Substitutions in a nanobody modelled against a MarR family regulator

The surface covered by the binder lay mostly on helices and loops of a MarR family winged helix-turn-helix transcriptional regulator from Lactobacillaceae, and it mixed polar and hydrophobic side chains. The binder was a 115-residue nanobody, numbered sequentially along its chain rather than by an antibody scheme. Every structure described here, and every gain, loss or absence of change, was computed rather than measured.

Target sequence: MYFQISKYLGAIYRKSKIEINQQIQDLGVRATQGDLILFINDNPGLTQKQISKMMVLDASLVGRDIQKLIDNAYVIRHSTVQGYRTNSIFLTDKGVKLAHTLQAIIESWWYNCLSQDKSVDEPALAVQLANLYHNVIDLKP

Starting nanobody: EVQLVESGGGLVQTGDSLRLSCAASGSIFALYSLAWFRQAPGKQRELVARVNTFGITEYADFAKVRFTISRDTAKQTVYLQMSSLRPEDTAVYYCAVGISYDRYWGQGTQVTVSS

Computed backbone of the complex, before any changes:
């Protein structure tokens, strides 16, 4: 059973990225950069190290993609701001608008995927995945 | 189907404290960042505070010192603790899903701060 979880989770993820990339190619970002934009929108004020840890992504990859998003004016890095940590990462207004567009595309993809099988309890599936994610992530207080 | 229910508003005096509560459905509470917004008469709604599912917070500048947002996982509730209230804090306070173009709002709870 456990191998089947790995097999299907991996395939579904890869298929989603392929199809989302096709839909967003005219926006000038890749699906993985889109994931960063959406994550920052939900978790503003984190450092690159925190983002890398929470998204389970390679730190060098995160650093390069954040820099590209800064260069394209979607992301801003604050070195020192009252009440913020040094090198805190935020979306610009342009980045927030892009995040809304990307979220609509990803929501539509999952809606079309899941609506074909009414036996899936969609809220329960999402909560189970979130709980599993929190169990496997080692975040220090 | 998003369910957000605010409570805890009322009439208070300058300097008083209030705690607002936002009860969220289990899937909403587990999956989404939640936020408090407020709308004073004749003004646009503005962010007060946001908290993600890890408990990481963001505050508007006016709220950073006097307000605290928190999560209670056992009660599936987000709180806004307001201290040192001023008349300019008078507004309807709304709980909302803190991300998404499909942002959903509760019905709001009135906070009135008298001089």
């Amino acid at each position: 059973m456990y191998f089947q979880i790995s097999k299907y989770l991996g395939a579904i993820y890869r298929k989603s990225k392929i199809e989302i990339n096709q839909q967003i190619q005219d926006l000038g970002v890749r699906a993985t950069q889109g994931d960063l934009i959406l994550f920052i929108n939900d978790n503003p004020g984190l450092t690159q190290k925190q983002i890398s840890k929470m998204m389970v992504l390679d730190a060098s990859l995160v650093g390069r993609d954040i820099q590209k998003l800064i260069d394209n004016a979607y992301v801003i890095r604050h070195s020192t701001v009252q009440g913020y940590r040094t090198n805190s990462i935020f979306l610009t207004d342009k980045g927030v608008k892009l995040a809304h567009t990307l979220q609509a595309i990803i929501e539509s993809w999952w809606y079309n995927c899941l609506s074909q099988d009414k036996s899936v309890d969609e809220p329960a599936l999402a909560v189970q995945l979130a709980n599993l994610y929190h169990n496997v992530i080692d975040l220090k207080p | 189907e998003v369910q957000l229910v605010e409570s805890g508003g009322g009439l208070v005096q300058t300097g008083d404290s209030l705690r607002l509560s936002c009860a969220a459905s289990g899937s909403i509470f587990a999956l989404y960042s939640l936020a408090w917004f407020r709308q004073a008469p004749g003004k646009q709604r503005e962010l007060v505070a946001r908290v993600n599912t890890f408990g990481i917070t963001e505050y508007a500048d006016f709220a950073k010192v006097r307000f605290t947002i928190s999560r209670d996982t056992a009660k599936q509730t987000v709180y806004l603790q307001m201290s040192s209230l001023r008349p300019e804090d008078t507004a309807v306070y709304y709980c909302a899903v803190g991300i998404s173009y499909d942002r959903y709002w509760g019905q709001g709870t009135q906070v009135t701060v008298s001089s």

The first candidate carried Ile56Phe in CDR2. The starting nanobody had no reliable placement on the target, so no contacts could be assigned to Ile56. The modelled interface improved, and this became the working design. Phe56 lay against target Leu46, Gln50, Met54, Leu139, Lys140 and Pro141, where a broad ring probably covered the largely nonpolar surface better than isoleucine could.

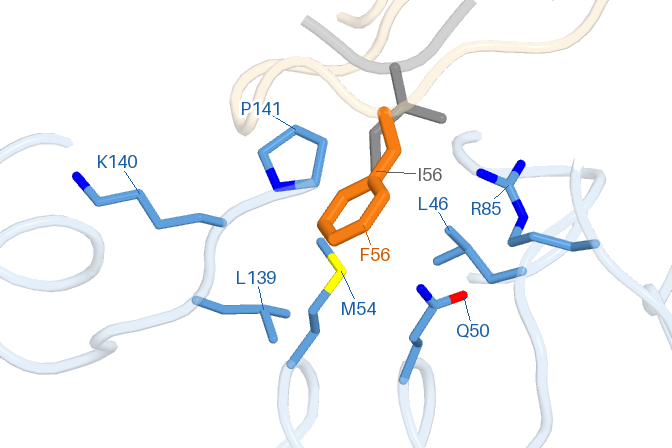
Ile56Phe with target Leu46, Gln50, Met54 and Leu139 to Pro141; in the close-ups, old side chains are gray, new ones orange and target residues blue. Dashes in these pictures mark polar contacts in a single prediction; the description keeps to bonds found in a majority of the models.

Candidate 2 combined Thr57Ile and Tyr59Leu in CDR2. Thr57 had grazed target Arg85, and Tyr59 had no lasting contact. The modelled interface was essentially unchanged, and neither substitution was kept. Neither new side chain held a contact, and binder Glu58 left target Phe90, suggesting that these contacts contributed little.

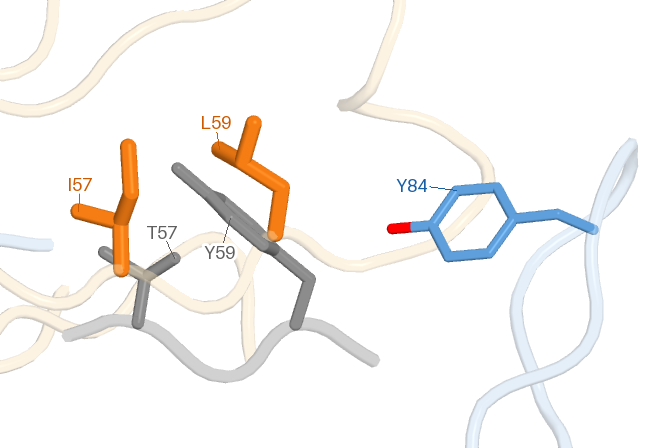
Thr57Ile and Tyr59Leu with target Tyr84.

Candidate 3 paired Asn52Thr in CDR2 with Ile99Tyr in CDR3. Asn52 had hydrogen-bonded to target Asn43, while Ile99 had brushed target Asn41. The modelled interface deteriorated sharply, and the pair was dropped. No dependable pose remained. Threonine may have been too short for the hydrogen bond, or tyrosine too bulky for its site.

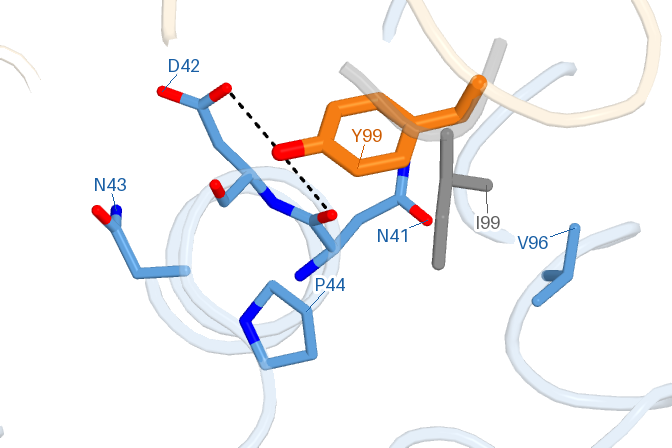
Ile99Tyr with target Asn41 to Pro44 and Val96.

In candidate 4, Ser27Trp in CDR1 accompanied Ile99Val. Ser27 had lightly touched target Pro123 and Val127, and Ile99 target Asn41. This pair improved the modelled interface and entered the working design. Trp27 made the same light contacts, and Val99 made no persistent one. Binder Tyr101 now met target Gln103, while Glu58 left target Phe90. A small shift in seating may have helped, but neither substitution could be credited alone.

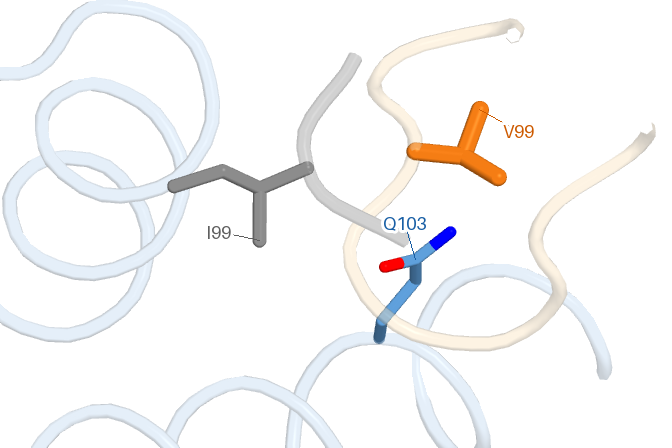
Ile99Val with target Gln103, the previous binder superimposed on the new pose.

Candidate 5 introduced Leu31Phe in CDR1, where leucine had rested on target Ala126 and Val127. Little changed in the modelled interface, so leucine stayed. Phe31 contacted target Ala126 and Ala130, and binder Thr53 gained a backbone hydrogen bond to target His134. One nonpolar contact appeared to have been traded for a similar one.

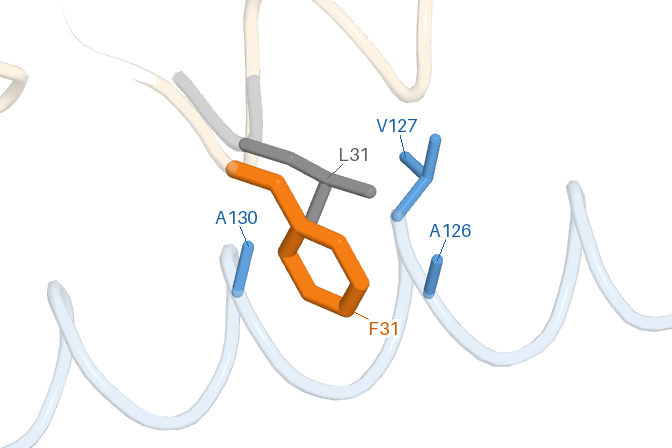
Leu31Phe with target Ala126, Val127 and Ala130.

Candidate 6 carried Gly98Thr near the base of CDR3, where glycine had no stable contact with the target. A large deterioration of the modelled interface followed, and the substitution was discarded. The nanobody could no longer be placed reliably. Contacts did not explain this, although threonine may have disturbed the shape of the loop.

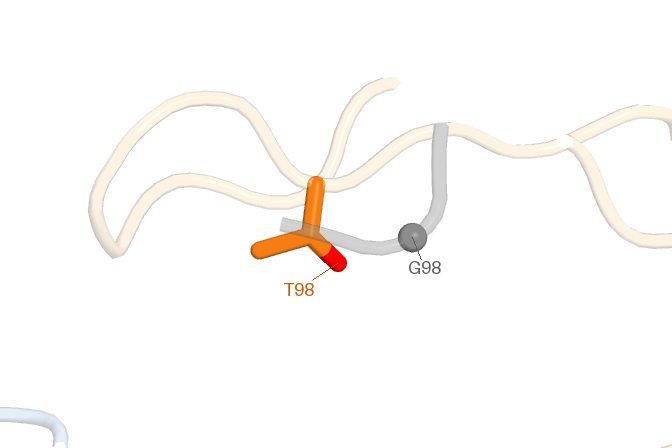
Gly98Thr superimposed on the earlier design's pose, with no target residue near enough to be drawn.

Candidate 7 made Asn52Tyr and Thr53Gln in CDR2, replacing residues that had hydrogen-bonded to target Asn43 and His134, respectively. The modelled interface deteriorated severely, and both were rejected. The pose became uncertain, perhaps because the longer side chains could not reproduce those short polar links.

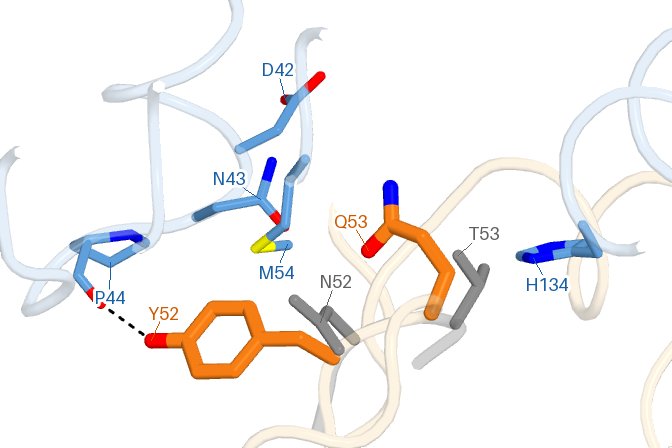
Asn52Tyr and Thr53Gln with target Asp42 to Pro44, Met54 and His134.

Candidate 8 joined Phe56Ile to Gly98Lys. Phe56 had covered the target patch around Leu46 and Leu139, whereas Gly98 had no steady partner. Together they caused the modelled interface to deteriorate greatly and were not retained. No reliable pose was found. Loss of the ring was a plausible cause, but lysine could also have disturbed CDR3.

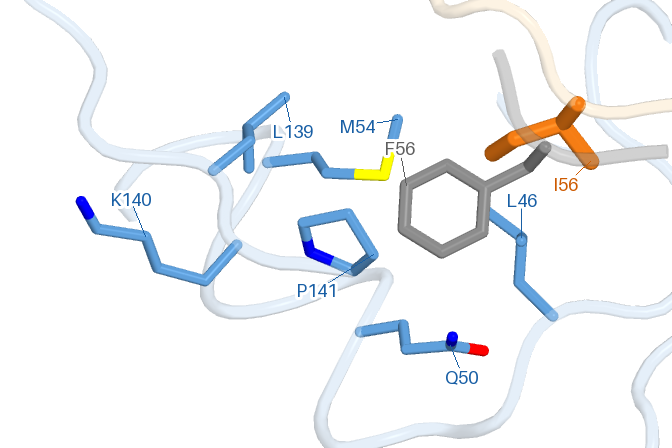
Phe56Ile with target Leu46, Gln50, Met54 and Leu139 to Pro141.

Candidate 9 combined Thr53Gly with Phe56Ile, altering the hydrogen-bond partner of target His134 and the ring on the Leu46 patch. The deterioration of the modelled interface was large, and the working design stood. As with the previous designs containing Ile56, placement was unreliable, though glycine may also have loosened CDR2.

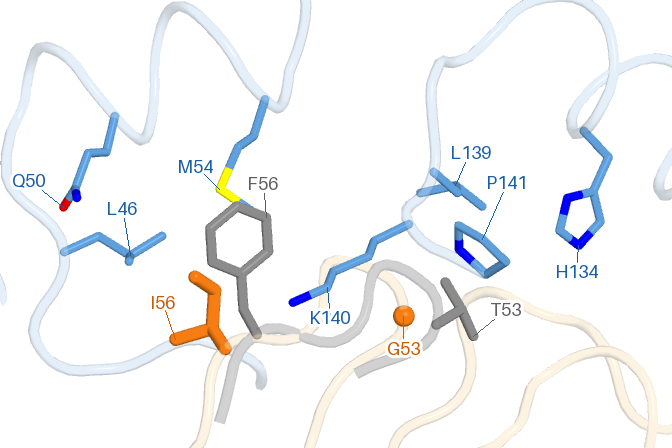
Phe56Ile and Thr53Gly with target Leu46, Gln50, Met54, His134 and Leu139 to Pro141.

Candidate 10 brought Leu31Phe together with Glu58Ser in CDR2. Leu31 had lain on target Ala126 and Val127, and Glu58 on target Pro44. The modelled interface improved, and both were carried forward. Phe31 rested on Ala126, Ser58 only skimmed Pro44, and binder Arg50 gained a hydrogen bond to the backbone of target Asn41. Binder Ala30 lost its contact with target Val127, and Ser33 its bond to the backbone of target Asp42. Since Leu31Phe alone had been neutral, Ser58 evidently mattered, by itself or with Phe31. Removing a negative charge may have freed Arg50 to engage the target.

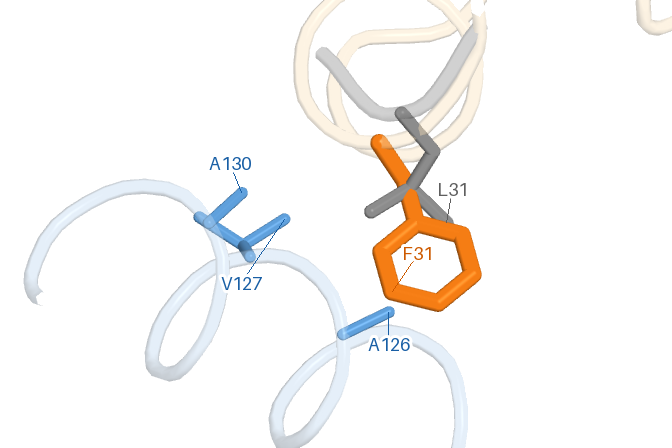
Leu31Phe with target Ala126, Val127 and Ala130.

Candidate 11 contained Ala30Trp in CDR1 and Tyr101Ile in CDR3. Ala30 had grazed target Ala130, and Tyr101 had leaned on target Ala104. The modelled interface deteriorated markedly, so neither was adopted. Trp30 still only grazed Ala130, and Ile101 met target Gln103 instead. The tryptophan may have added bulk without useful packing, or isoleucine may have covered the helix less well than a ring.

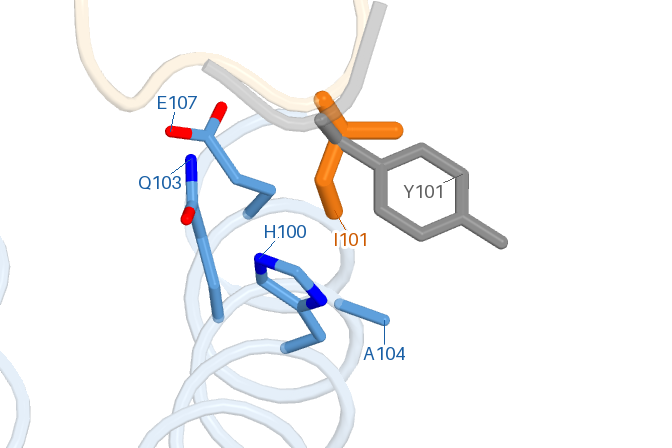
Tyr101Ile with target His100, Gln103, Ala104 and Glu107.

Candidate 12 carried Gly26Leu in CDR1 with Gly98Pro and Arg103Gln in CDR3, all at binder positions without sustained target contact. An improvement in the modelled interface made this the working design. Leu26 brushed target Val127, while binder Pro98 and Gln103 still had no steady partners. Binder Arg50 gained a salt bridge with target Asp42 and a hydrogen bond to its backbone. The benefit was probably indirect and could not be assigned to one substitution. Position 98 evidently did not require glycine, and proline may have supported a loop shape that threonine had not.

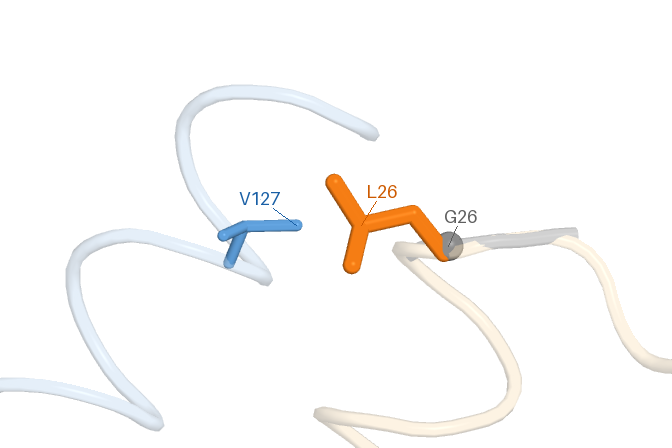
Gly26Leu with target Val127.

Candidate 13 paired Leu26Phe with Tyr101Asn. Leu26 had lightly touched target Val127, and Tyr101 had by then settled against target Glu107. The modelled interface deteriorated steeply, and the pair was set aside. No credible pose survived. A second failure without Tyr101 hinted that its ring was useful, although Phe26 could have been responsible.

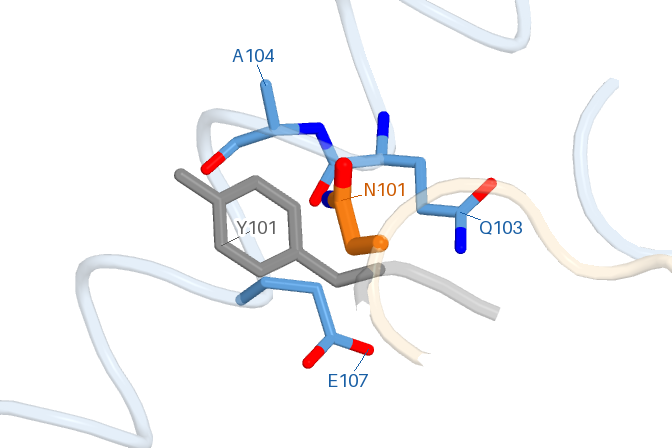
Tyr101Asn superimposed on the earlier design's pose, with target Gln103, Ala104 and Glu107.

Candidate 14 introduced Thr53Ile and Gly55Met in CDR2. Thr53 had hydrogen-bonded to target His134, and Gly55 had skimmed target Pro141. These produced a large deterioration of the modelled interface and were discarded. The pose was unresolved. Isoleucine lacked the threonine hydroxyl, and methionine may have crowded a turn suited to glycine.

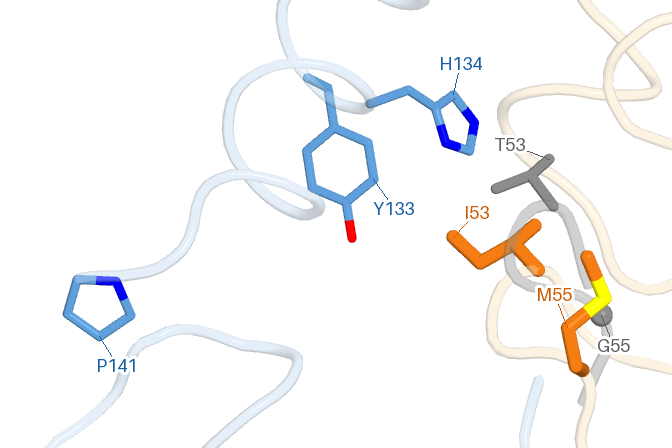
Thr53Ile and Gly55Met with target Tyr133, His134 and Pro141.

Candidate 15 made the reversion Phe31Leu, removing the ring that lay on target Ala126. The modelled interface deteriorated, and phenylalanine was retained. Leu31 contacted target Ala126 and Val127, and binder Ala30 regained Val127, so lost contacts did not explain the result. The preference for phenylalanine, absent in candidate 5, seemed to depend on the substitutions adopted since.

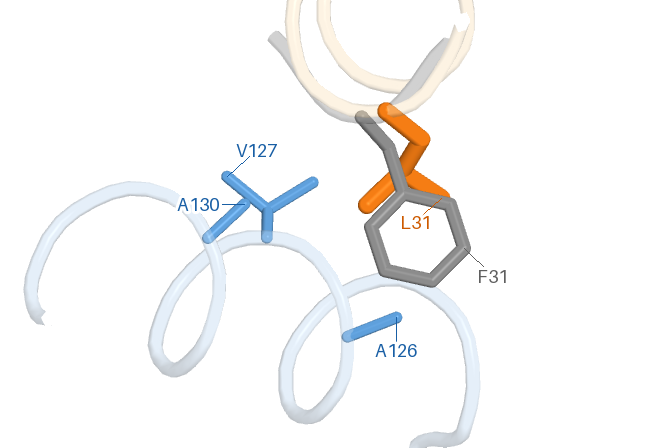
Phe31Leu with target Ala126, Val127 and Ala130.

Candidate 16 combined Phe54Asn and Gly55Val in CDR2. Binder Phe54 had nestled among target Met54, Tyr133, His134, Ile137 and Leu139, while Gly55 had grazed target Pro141. The modelled interface deteriorated heavily, leaving the working design as it was. Placement became unreliable. A small polar amide would poorly fill this hydrophobic site, and valine may also have strained the turn.

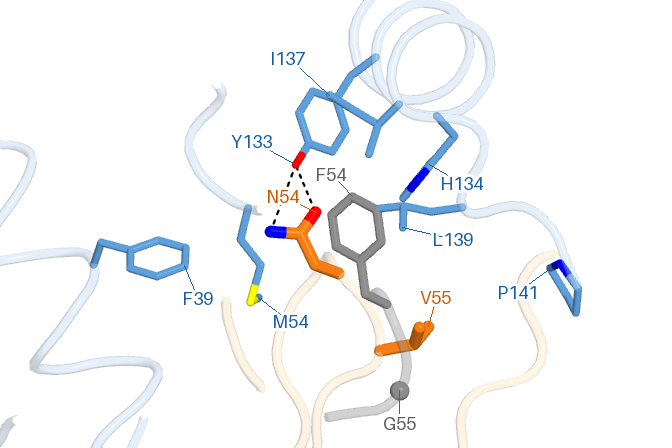
Phe54Asn and Gly55Val with target Phe39, Met54, Tyr133, His134, Ile137, Leu139 and Pro141.

Candidate 17 carried Phe56Gly, at the residue covering target Leu46, Gln50, Leu139, Lys140 and Pro141. This alone made the modelled interface deteriorate drastically, and it was rejected. No dependable pose remained, consistent with the ring acting as an anchor that neither glycine nor isoleucine could replace.

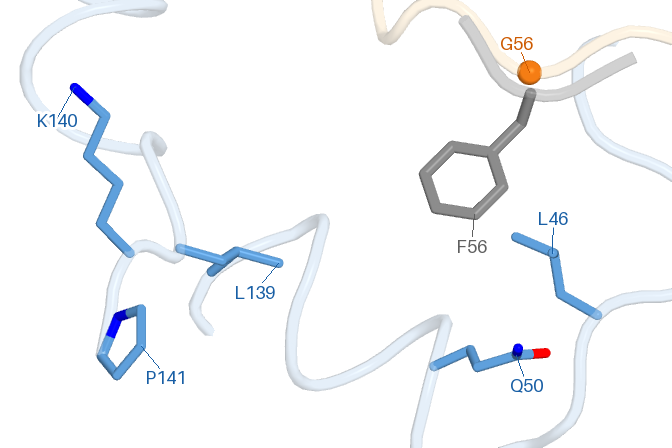
Phe56Gly with target Leu46, Gln50 and Leu139 to Pro141.

Candidate 18 introduced Phe31Tyr at the contact with target Ala126. The modelled interface held about level, and phenylalanine stayed. Tyr31 also lay on Ala126, suggesting that the ring did the packing and the hydroxyl was merely tolerated.

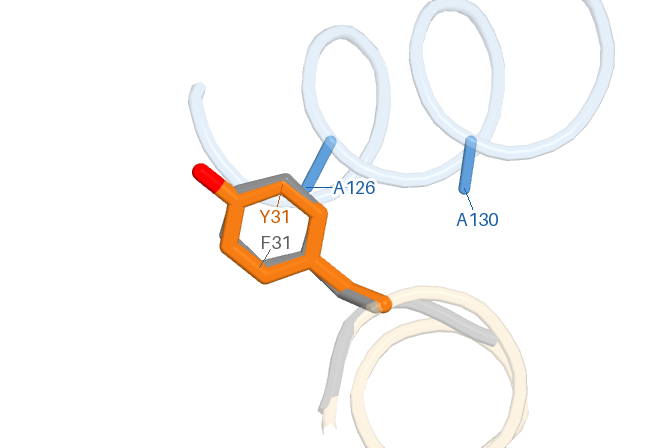
Phe31Tyr with target Ala126 and Ala130.

The best design overall was candidate 12, which carried Gly26Leu, Ser27Trp, Leu31Phe, Ile56Phe, Glu58Ser, Gly98Pro, Ile99Val and Arg103Gln. Its modelled interface was confidently placed and greatly improved over the start.

Final nanobody: EVQLVESGGGLVQTGDSLRLSCAASLWIFAFYSLAWFRQAPGKQRELVARVNTFGFTSYADFAKVRFTISRDTAKQTVYLQMSSLRPEDTAVYYCAVPVSYDQYWGQGTQVTVSS

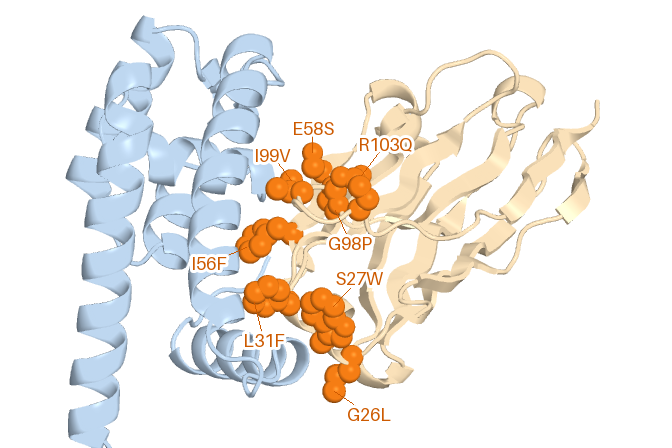
The whole final complex, with the target pale blue, the binder pale orange and side chains that differ from the start as orange spheres.

The predictions favored an aromatic CDR2 anchor flanked by polar contacts. The clearest preference was for binder Phe56 on target Leu46, Gln50 and Leu139 to Pro141, with binder Phe54 filling the adjacent site around target Tyr133 and Ile137. On the polar side, binder Asn52 bonded to target Asn43 and Thr53 to target His134. Binder Arg50 engaged the backbone of target Asn41 and the charge of Asp42, which binder Ser33 and Val99 also contacted. Further rings lay on the target helices: Phe31, or equally tyrosine, on Ala126, Trp27 on Pro123 and Tyr101 on Glu107. A small neutral residue at binder position 58 was favored alongside Phe31.

The predictions argued against smaller side chains at binder position 56 and against threonine at 98, although proline was accommodated there. They also favored preserving binder Asn52, Thr53, Phe54, Gly55 and Tyr101, with less certainty, because each was replaced only alongside another substitution.